Reshaping a minibinder against an Asp23/Gls24 family protein

The starting design was a 66-residue minibinder that laid its first two helices against an Asp23/Gls24 family envelope stress response protein from an Oscillospiraceae bacterium. All structures and outcomes here were computed, and none was measured.

Target sequence: MSDYNNFSSGLTISEEVIATIAINAAKDVEGVVDLGNRPTDVYTAFKINADNLKHVKVTLSDYDIKLQVFLILSSSAQIPEVSVAVQNAIKSAVQNMTGRLVTKVDVTITGISDDIPELVAPAEPKDI

Starting binder sequence: SKDEEYKEMWKLIAKIVKEYIKDPDKAQEIANKFFVEYLKNPFKSKKAKEAFLAFIKAFVKLLEEQ

Backbone model:
């Protein structure tokens, strides 16, 4: 009889850990420059103090995990191929770490950049 | 493998935190916070990994000895 929580030592990993694993997996795929972020609403962004949850939406149920990841790709990336590679990498990494089924990995491309994430960051307002 | 390294590191962090933090909700929060920090910058050297684990142990031990 297998142990369904073979990974856990009586503690379980959080949504933030799952998001971080997904980010690491996505960044390892050729063509991914960085993660994108889209504040979906101010209340959610204020309530969540974890940076990585702004890049990955994690939906947990009793039976599965669903993920949505926001990416910035290289201008040379072949979007369909990179998107599939990211989906597979995230599914494999999260399933291996959690022992739980990942049934959906949505990839949303929020930007295209030429491997210089710092050039994208200066759009941030400085008056605060 | 990277997957096996992550699993091993989680087990080590969880073991250390549970040893000193008796409140299960606090243990959950602390262990996951440290694991997120590890995942952001997975250590390449065994020495850096050992230093991180030693830091976690010192931190949680101090919290429970108050």
């Amino acid at each position: 009889m297998s142990d369904y929580n073979n990974f856990s030592s009586g503690l379980t990993i959080s949504e933030e850990v799952i998001a971080t694993i997904a980010i690491n997996a996505a960044k390892d795929v050729e063509g991914v420059v960085d993660l994108g972020n889209r504040p979906t609403d101010v209340y959610t962004a204020f309530k969540i103090n974890a940076d990585n949850l702004k890049h990955v939406k994690v939906t947990l149920s009793d039976y599965d995990i669903k993920l949505q990841v926001f990416l910035i790709l290289s201008s040379s990336a072949q979007i369909p191929e990179v998107s599939v590679a990211v989906q597979n990498a995230i599914k494999s990494a999260v399933q291996n770490m959690t022992g739980r089924l990942v049934t959906k990995v949505d990839v949303t491309i929020t930007g295209i950049s030429d491997d210089i994430p710092e050039l994208v960051a200066p759009a941030e307002p400085k008056d605060i | 493998s990277k997957d096996e390294e992550y699993k091993e590191m989680w087990k080590l962090i969880a073991k250390i935190v549970k040893e000193y933090i008796k409140d299960p909700d606090k243990a959950q929060e602390i262990a996951n916070k440290f694991f997120v920090e590890y995942l952001k910058n997975p250590f390449k050297s065994k020495k850096a990994k050992e230093a991180f684990l030693a830091f976690i142990k010192a931190f949680v031990k101090l919290l429970e000895e108050q």

The binder covered a target loop, Ser9 to Ser14, and the helices beside it. From its first helix, Trp10 lay between that loop and target Met97, while Lys2, Asp3, Tyr6 and Lys7 made polar contacts. From its second, Gln28 and Asn32 hydrogen-bonded to the loop, and Phe35, Val36 and Leu39 followed the target helix bearing Val17. Each step was compared with the incumbent, the best design up to that point.

Given isoleucine in place of binder Leu39 in step 1, the model expected diminished binding. Leucine had rested against target Thr20 and Ile21, its backbone hydrogen-bonded to Asn24, whereas the variant could not be placed reliably. Isoleucine branches closer to the backbone, which may have suited this helical site less well.

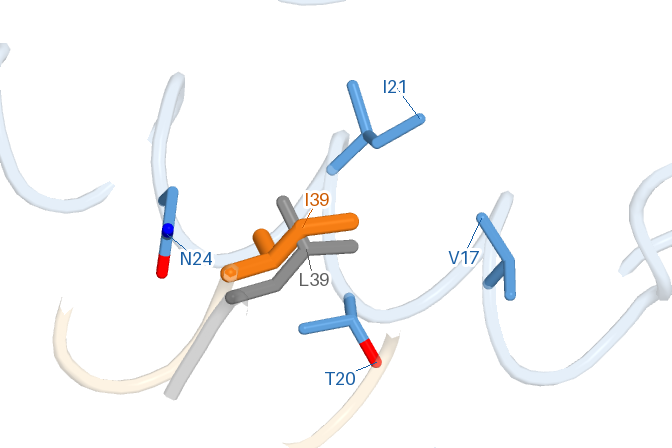
Isoleucine (orange) in place of binder Leu39 (gray), with target Val17, Thr20, Ile21 and Asn24 (blue). In every panel, a dashed line is a polar contact in that particular model; the text goes by what most predictions agree on, which may be fewer bonds.

Step 2 put leucine in place of binder Gln28, and the predicted verdict was strongly destabilizing for binding. Glutamine had lain against target Leu11 and Thr12, hydrogen-bonding to the latter's backbone and side chain. No dependable pose emerged, perhaps because a purely nonpolar side chain was a poor neighbor for the loop's polar groups.

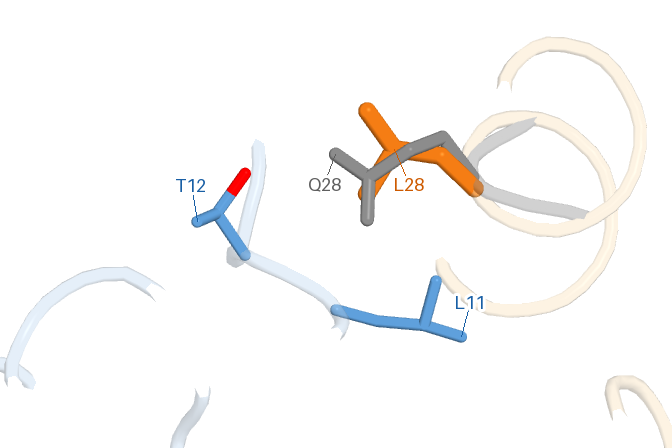
Leucine in place of binder Gln28, with target Leu11 and Thr12.

Step 3 tried tryptophan in place of binder Lys7, and the computed consequence for complex formation was a large loss. Lysine had reached the backbone of target Asn96 with a hydrogen bond while leaning on Met97. The variant had no convincing placement; a rigid, bulky ring probably could not stand in for that flexible chain.

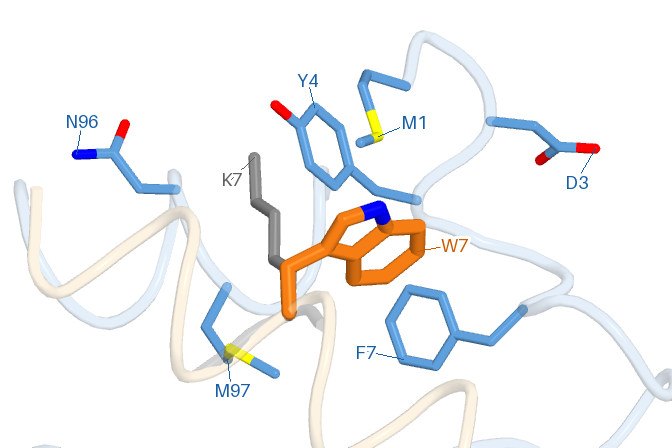
Tryptophan in place of binder Lys7, with target residues including Phe7, Asn96 and Met97.

Given glutamate in place of binder Trp10 and methionine in place of Leu39 in step 4, the model expected greatly diminished binding. Tryptophan had spanned target Phe7, Leu11, Thr12, Ile13 and Met97, and the pose now became uncertain. Charge in that largely greasy patch was a plausible cause, but its effect could not be separated from the methionine's.

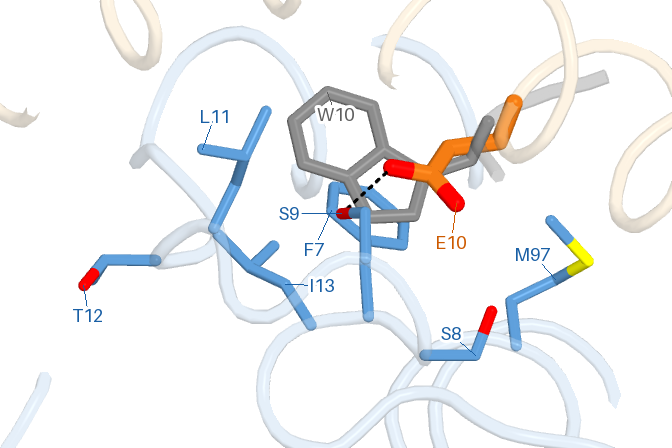
Glutamate in place of binder Trp10, with target residues including Leu11, Ile13 and Met97.

In step 5, aspartate in place of binder Val36 was predicted to destabilize binding. Packing against target Glu16 and Val17 gave way to a hydrogen bond with Thr20, and binder Lys7 settled against target Asn96. These additions apparently did not repay the lost packing, and a negative charge near Glu16 may have added repulsion.

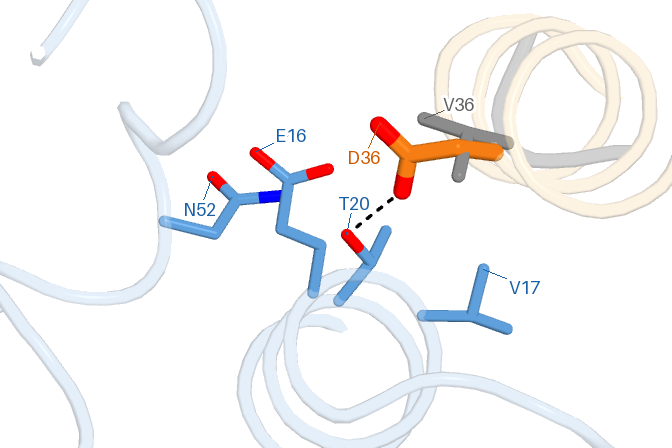
Aspartate in place of binder Val36, with target Glu16, Val17, Thr20 and Asn52.

Step 6 put arginine in place of binder Lys2, and the computed consequence was a gain in binding, so this became the incumbent. Both residues formed a salt bridge with target Asp28. Arginine's broad guanidinium group may have paired better with the carboxylate, though the contacts themselves showed no difference.

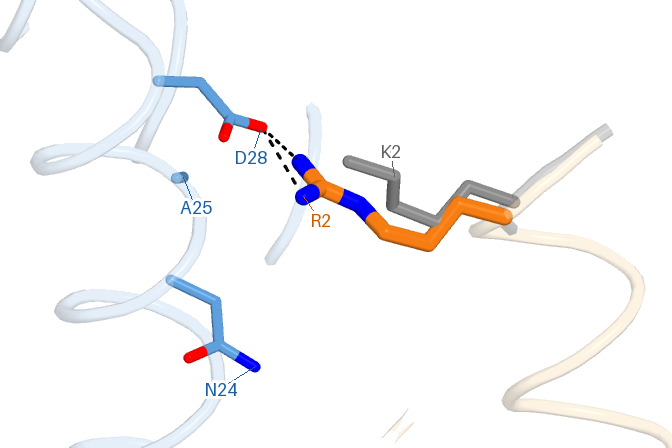
Arginine in place of binder Lys2, with target Asn24, Ala25 and Asp28.

Given isoleucine in place of binder Asp3 and serine in place of Ala14 in step 7, the model expected improved binding, and both were kept. Aspartate had touched and hydrogen-bonded to target Asn96; isoleucine instead lay across Ala93, Asn96 and Met97. Binder Tyr6 also came against Met97, while serine, like alanine, only grazed target Leu11. Broader hydrophobic packing was a likely explanation, but neither substitution was tried alone.

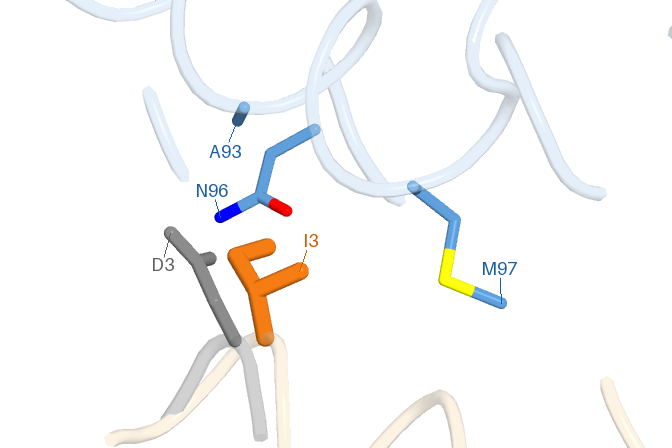
Isoleucine in place of binder Asp3, with target Ala93, Asn96 and Met97.

Step 8 placed lysine in place of binder Ala27, on the second helix. The predicted verdict was roughly neutral for binding, and alanine stayed. Either residue merely brushed target Leu11, suggesting that this position lay at the margin of the interface.

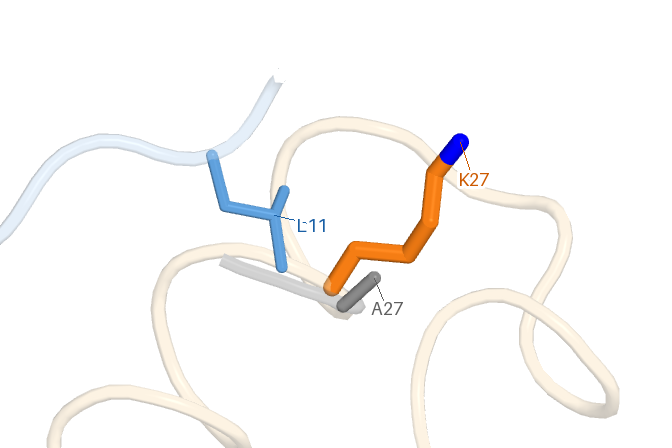
Lysine in place of binder Ala27, with target Leu11.

In step 9, glutamate in place of binder Gln28 brought a computed gain in complex formation and was carried forward. It gave up the hydrogen bond to the side chain of target Thr12, kept the backbone bond, and nestled against Thr12 as well as Leu11. Binder Lys7 added packing with target Asn96. A closer fit may have outweighed the lost bond.

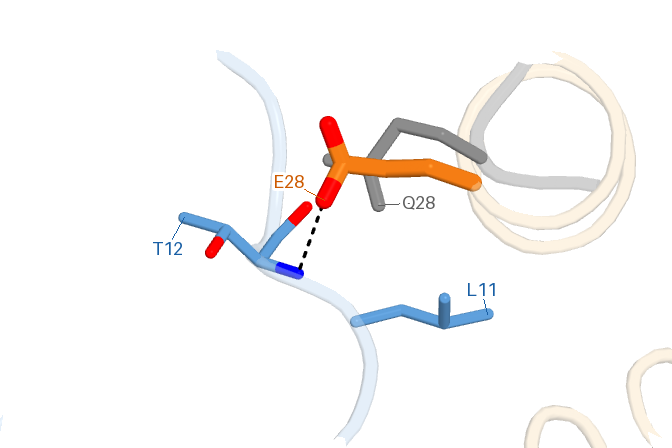
Glutamate in place of binder Gln28, with target Leu11 and Thr12.

Given valine in place of binder Ile3 and isoleucine in place of Leu39 in step 10, the model expected much weaker binding. Valine no longer reached target Ala93, Ile39 missed target Val17, which leucine had by then engaged, and binder Lys7 lost packing and a hydrogen bond with target Asn96. Small changes of shape apparently loosened the fit. Step 1 had implicated Ile39, but valine's share was unknown.

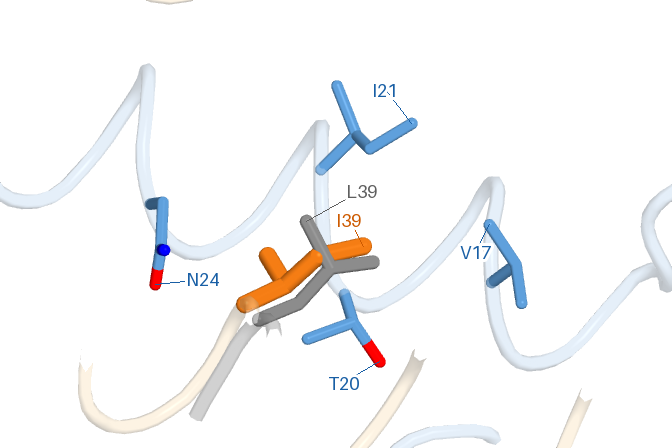
Isoleucine in place of binder Leu39, with target Val17, Thr20, Ile21 and Asn24.

In step 11, leucine in place of binder Lys18, on the first helix, was predicted to be about neutral for binding and was not kept. Both side chains rested on target Leu11, so lysine's hydrocarbon stem may already have done what leucine could. Binder Lys7 lost its packing against target Asn96.

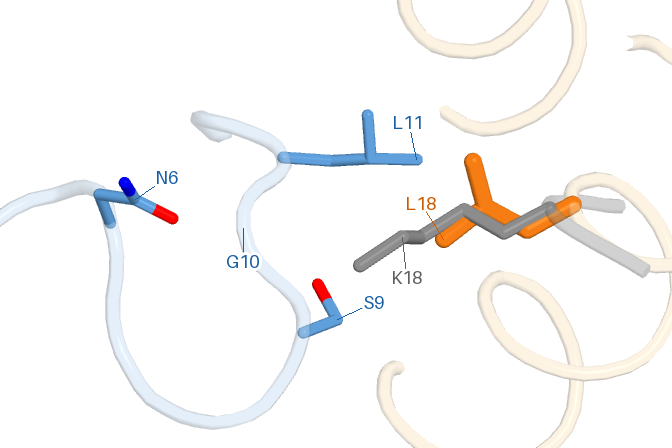
Leucine in place of binder Lys18, with target Asn6, Ser9, Gly10 and Leu11.

Step 12 combined leucine in place of binder Lys18 with serine in place of Asn41. The computed consequence was a gain in binding, and both entered the incumbent. Leucine now reached target Ser9 as well as Leu11, while binder Lys7 again lost packing with target Asn96. Comparison with step 11 suggested that serine contributed, yet position 41, in a binder loop, had no lasting target contact before or after. The contacts left its role unexplained.

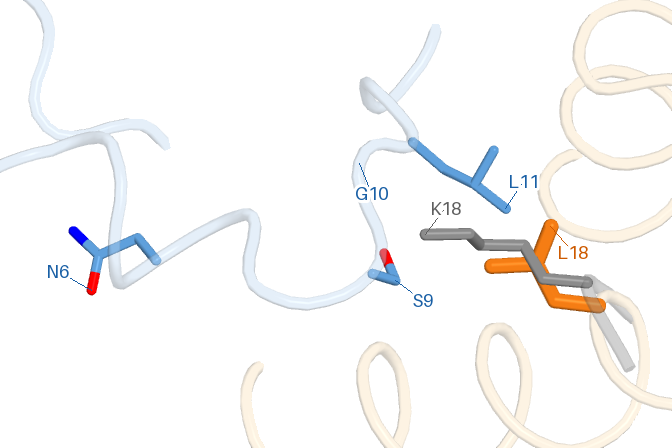
Leucine in place of binder Lys18, with target Asn6, Ser9, Gly10 and Leu11.

Given glutamine in place of binder Asn32 and alanine in place of Val36 in step 13, the model expected sharply diminished binding. Asparagine had hydrogen-bonded to the backbone of target Thr12 and Ser14 and to the Ser14 side chain, while fitting against Ile13 and Val17. The variant had no reliable pose. A longer amide may have overshot those partners, and alanine may have left Glu16 and Val17 less covered.

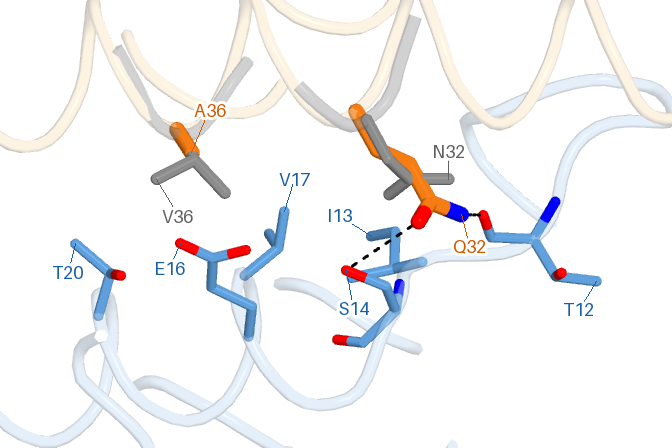
Glutamine in place of binder Asn32 and alanine in place of Val36, with target residues including Thr12, Ser14 and Val17.

Step 14 put arginine in place of binder Glu28. The predicted verdict was essentially neutral for binding, so glutamate remained. Arginine only skimmed target Leu11 and Thr12, without the backbone hydrogen bond, and binder Phe35 and Leu39 lost packing with target Ile13 and Val17, respectively. The contacts did not explain this tolerance, but neither the negative charge nor that bond appeared essential.

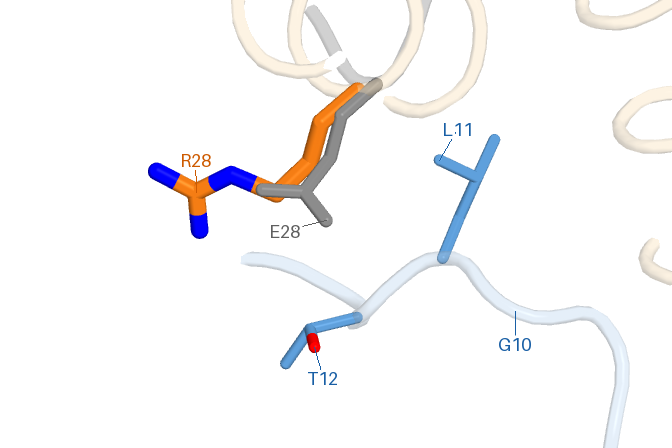
Arginine in place of binder Glu28, with target Gly10, Leu11 and Thr12.

In step 15, tyrosine in place of binder Arg2 and leucine in place of Glu28 brought a computed loss in complex formation. Tyrosine surrendered the salt bridge to target Asp28 for glancing contact with Ala25 and Ala93. Leucine still lay against target Leu11 and Thr12, but its side chain could not hydrogen-bond. Either change could have been responsible.

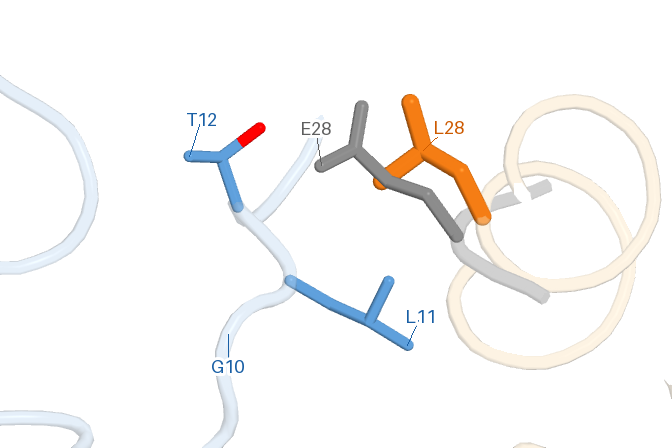
Leucine in place of binder Glu28, with target Gly10, Leu11 and Thr12.

Given valine in place of binder Tyr6 and lysine in place of Asn32 in step 16, the model expected far poorer binding. Tyrosine had covered target Ile21 and Met97 and hydrogen-bonded to Asn24, and the variant could not be positioned with confidence. Valine probably lacked that reach, and lysine could not both donate and accept hydrogen bonds as asparagine could, although neither effect was isolated.

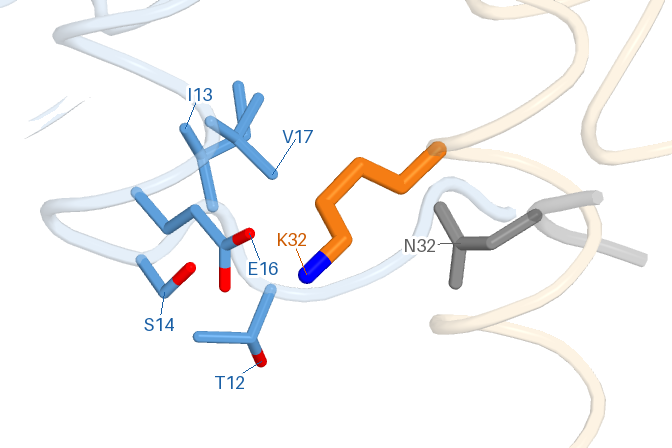
Lysine in place of binder Asn32, with target Thr12, Ile13, Ser14, Glu16 and Val17.

In step 17, serine in place of both binder Asn32 and Leu39 was predicted to be strongly destabilizing for binding. Ser32 kept only a hydrogen bond to target Ser14, and Ser39 scarcely reached target Thr20 and Asn24. Binder Trp10 and Glu28 also lost contacts with the target loop. New contacts from binder Arg2 to target Asn24 and from Trp10 to target Val17 apparently could not compensate for the shortened side chains.

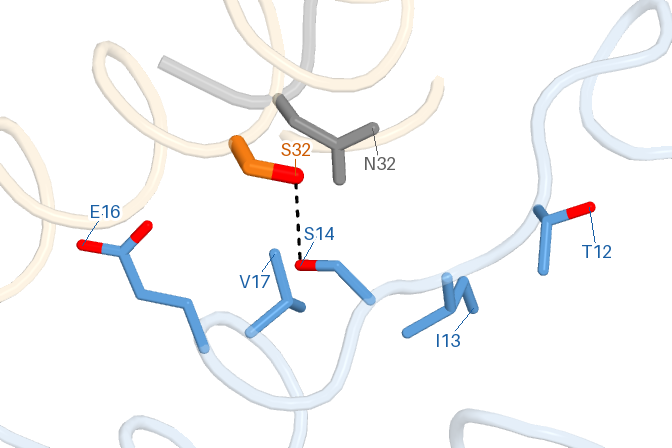
Serine in place of binder Asn32, with target Thr12, Ile13, Ser14, Glu16 and Val17.

The best design was the incumbent from step 12, carrying Arg2, Ile3, Ser14, Leu18, Glu28 and Ser41. Its predicted binding was far better than that of the starting design, and its interface was modelled with confidence.

Final binder sequence: SRIEEYKEMWKLISKIVLEYIKDPDKAEEIANKFFVEYLKSPFKSKKAKEAFLAFIKAFVKLLEEQ

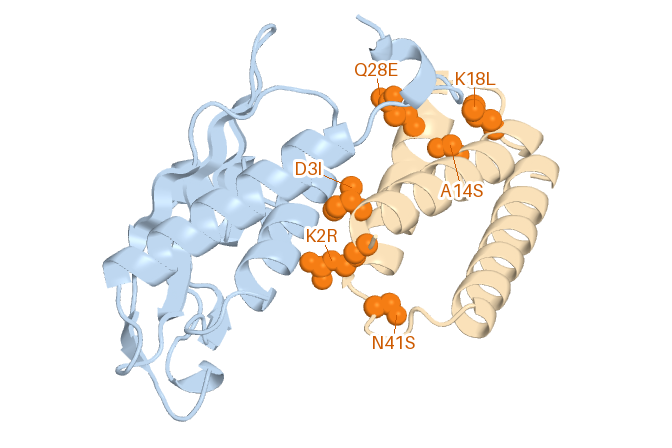
The final complex, with the target pale blue, the binder pale orange and side chains differing from the start as orange spheres.

The predictions favored a hydrophobic center: binder Tyr6, Trp10, Phe35, Val36 and Leu39 over target Leu11, Ile13, Val17, Ile21 and Met97, extended by binder Ile3 toward target Ala93. Around it they favored arginine at binder position 2 facing target Asp28, lysine at 7 beside target Asn96, asparagine at 32 against the target loop's backbone, and a long polar residue at 28, either glutamate or arginine. Leu18 was favored only alongside Ser41. Evidence for positions 3, 6, 10 and 32 came from paired substitutions, and Phe35 was never varied.

On the binder, the predictions favored avoiding tryptophan at 7, leucine at 28, aspartate at 36 and isoleucine at 39. Less directly, they also argued against shrinking or charging the central side chains, or replacing Asn32 with anything longer or shorter.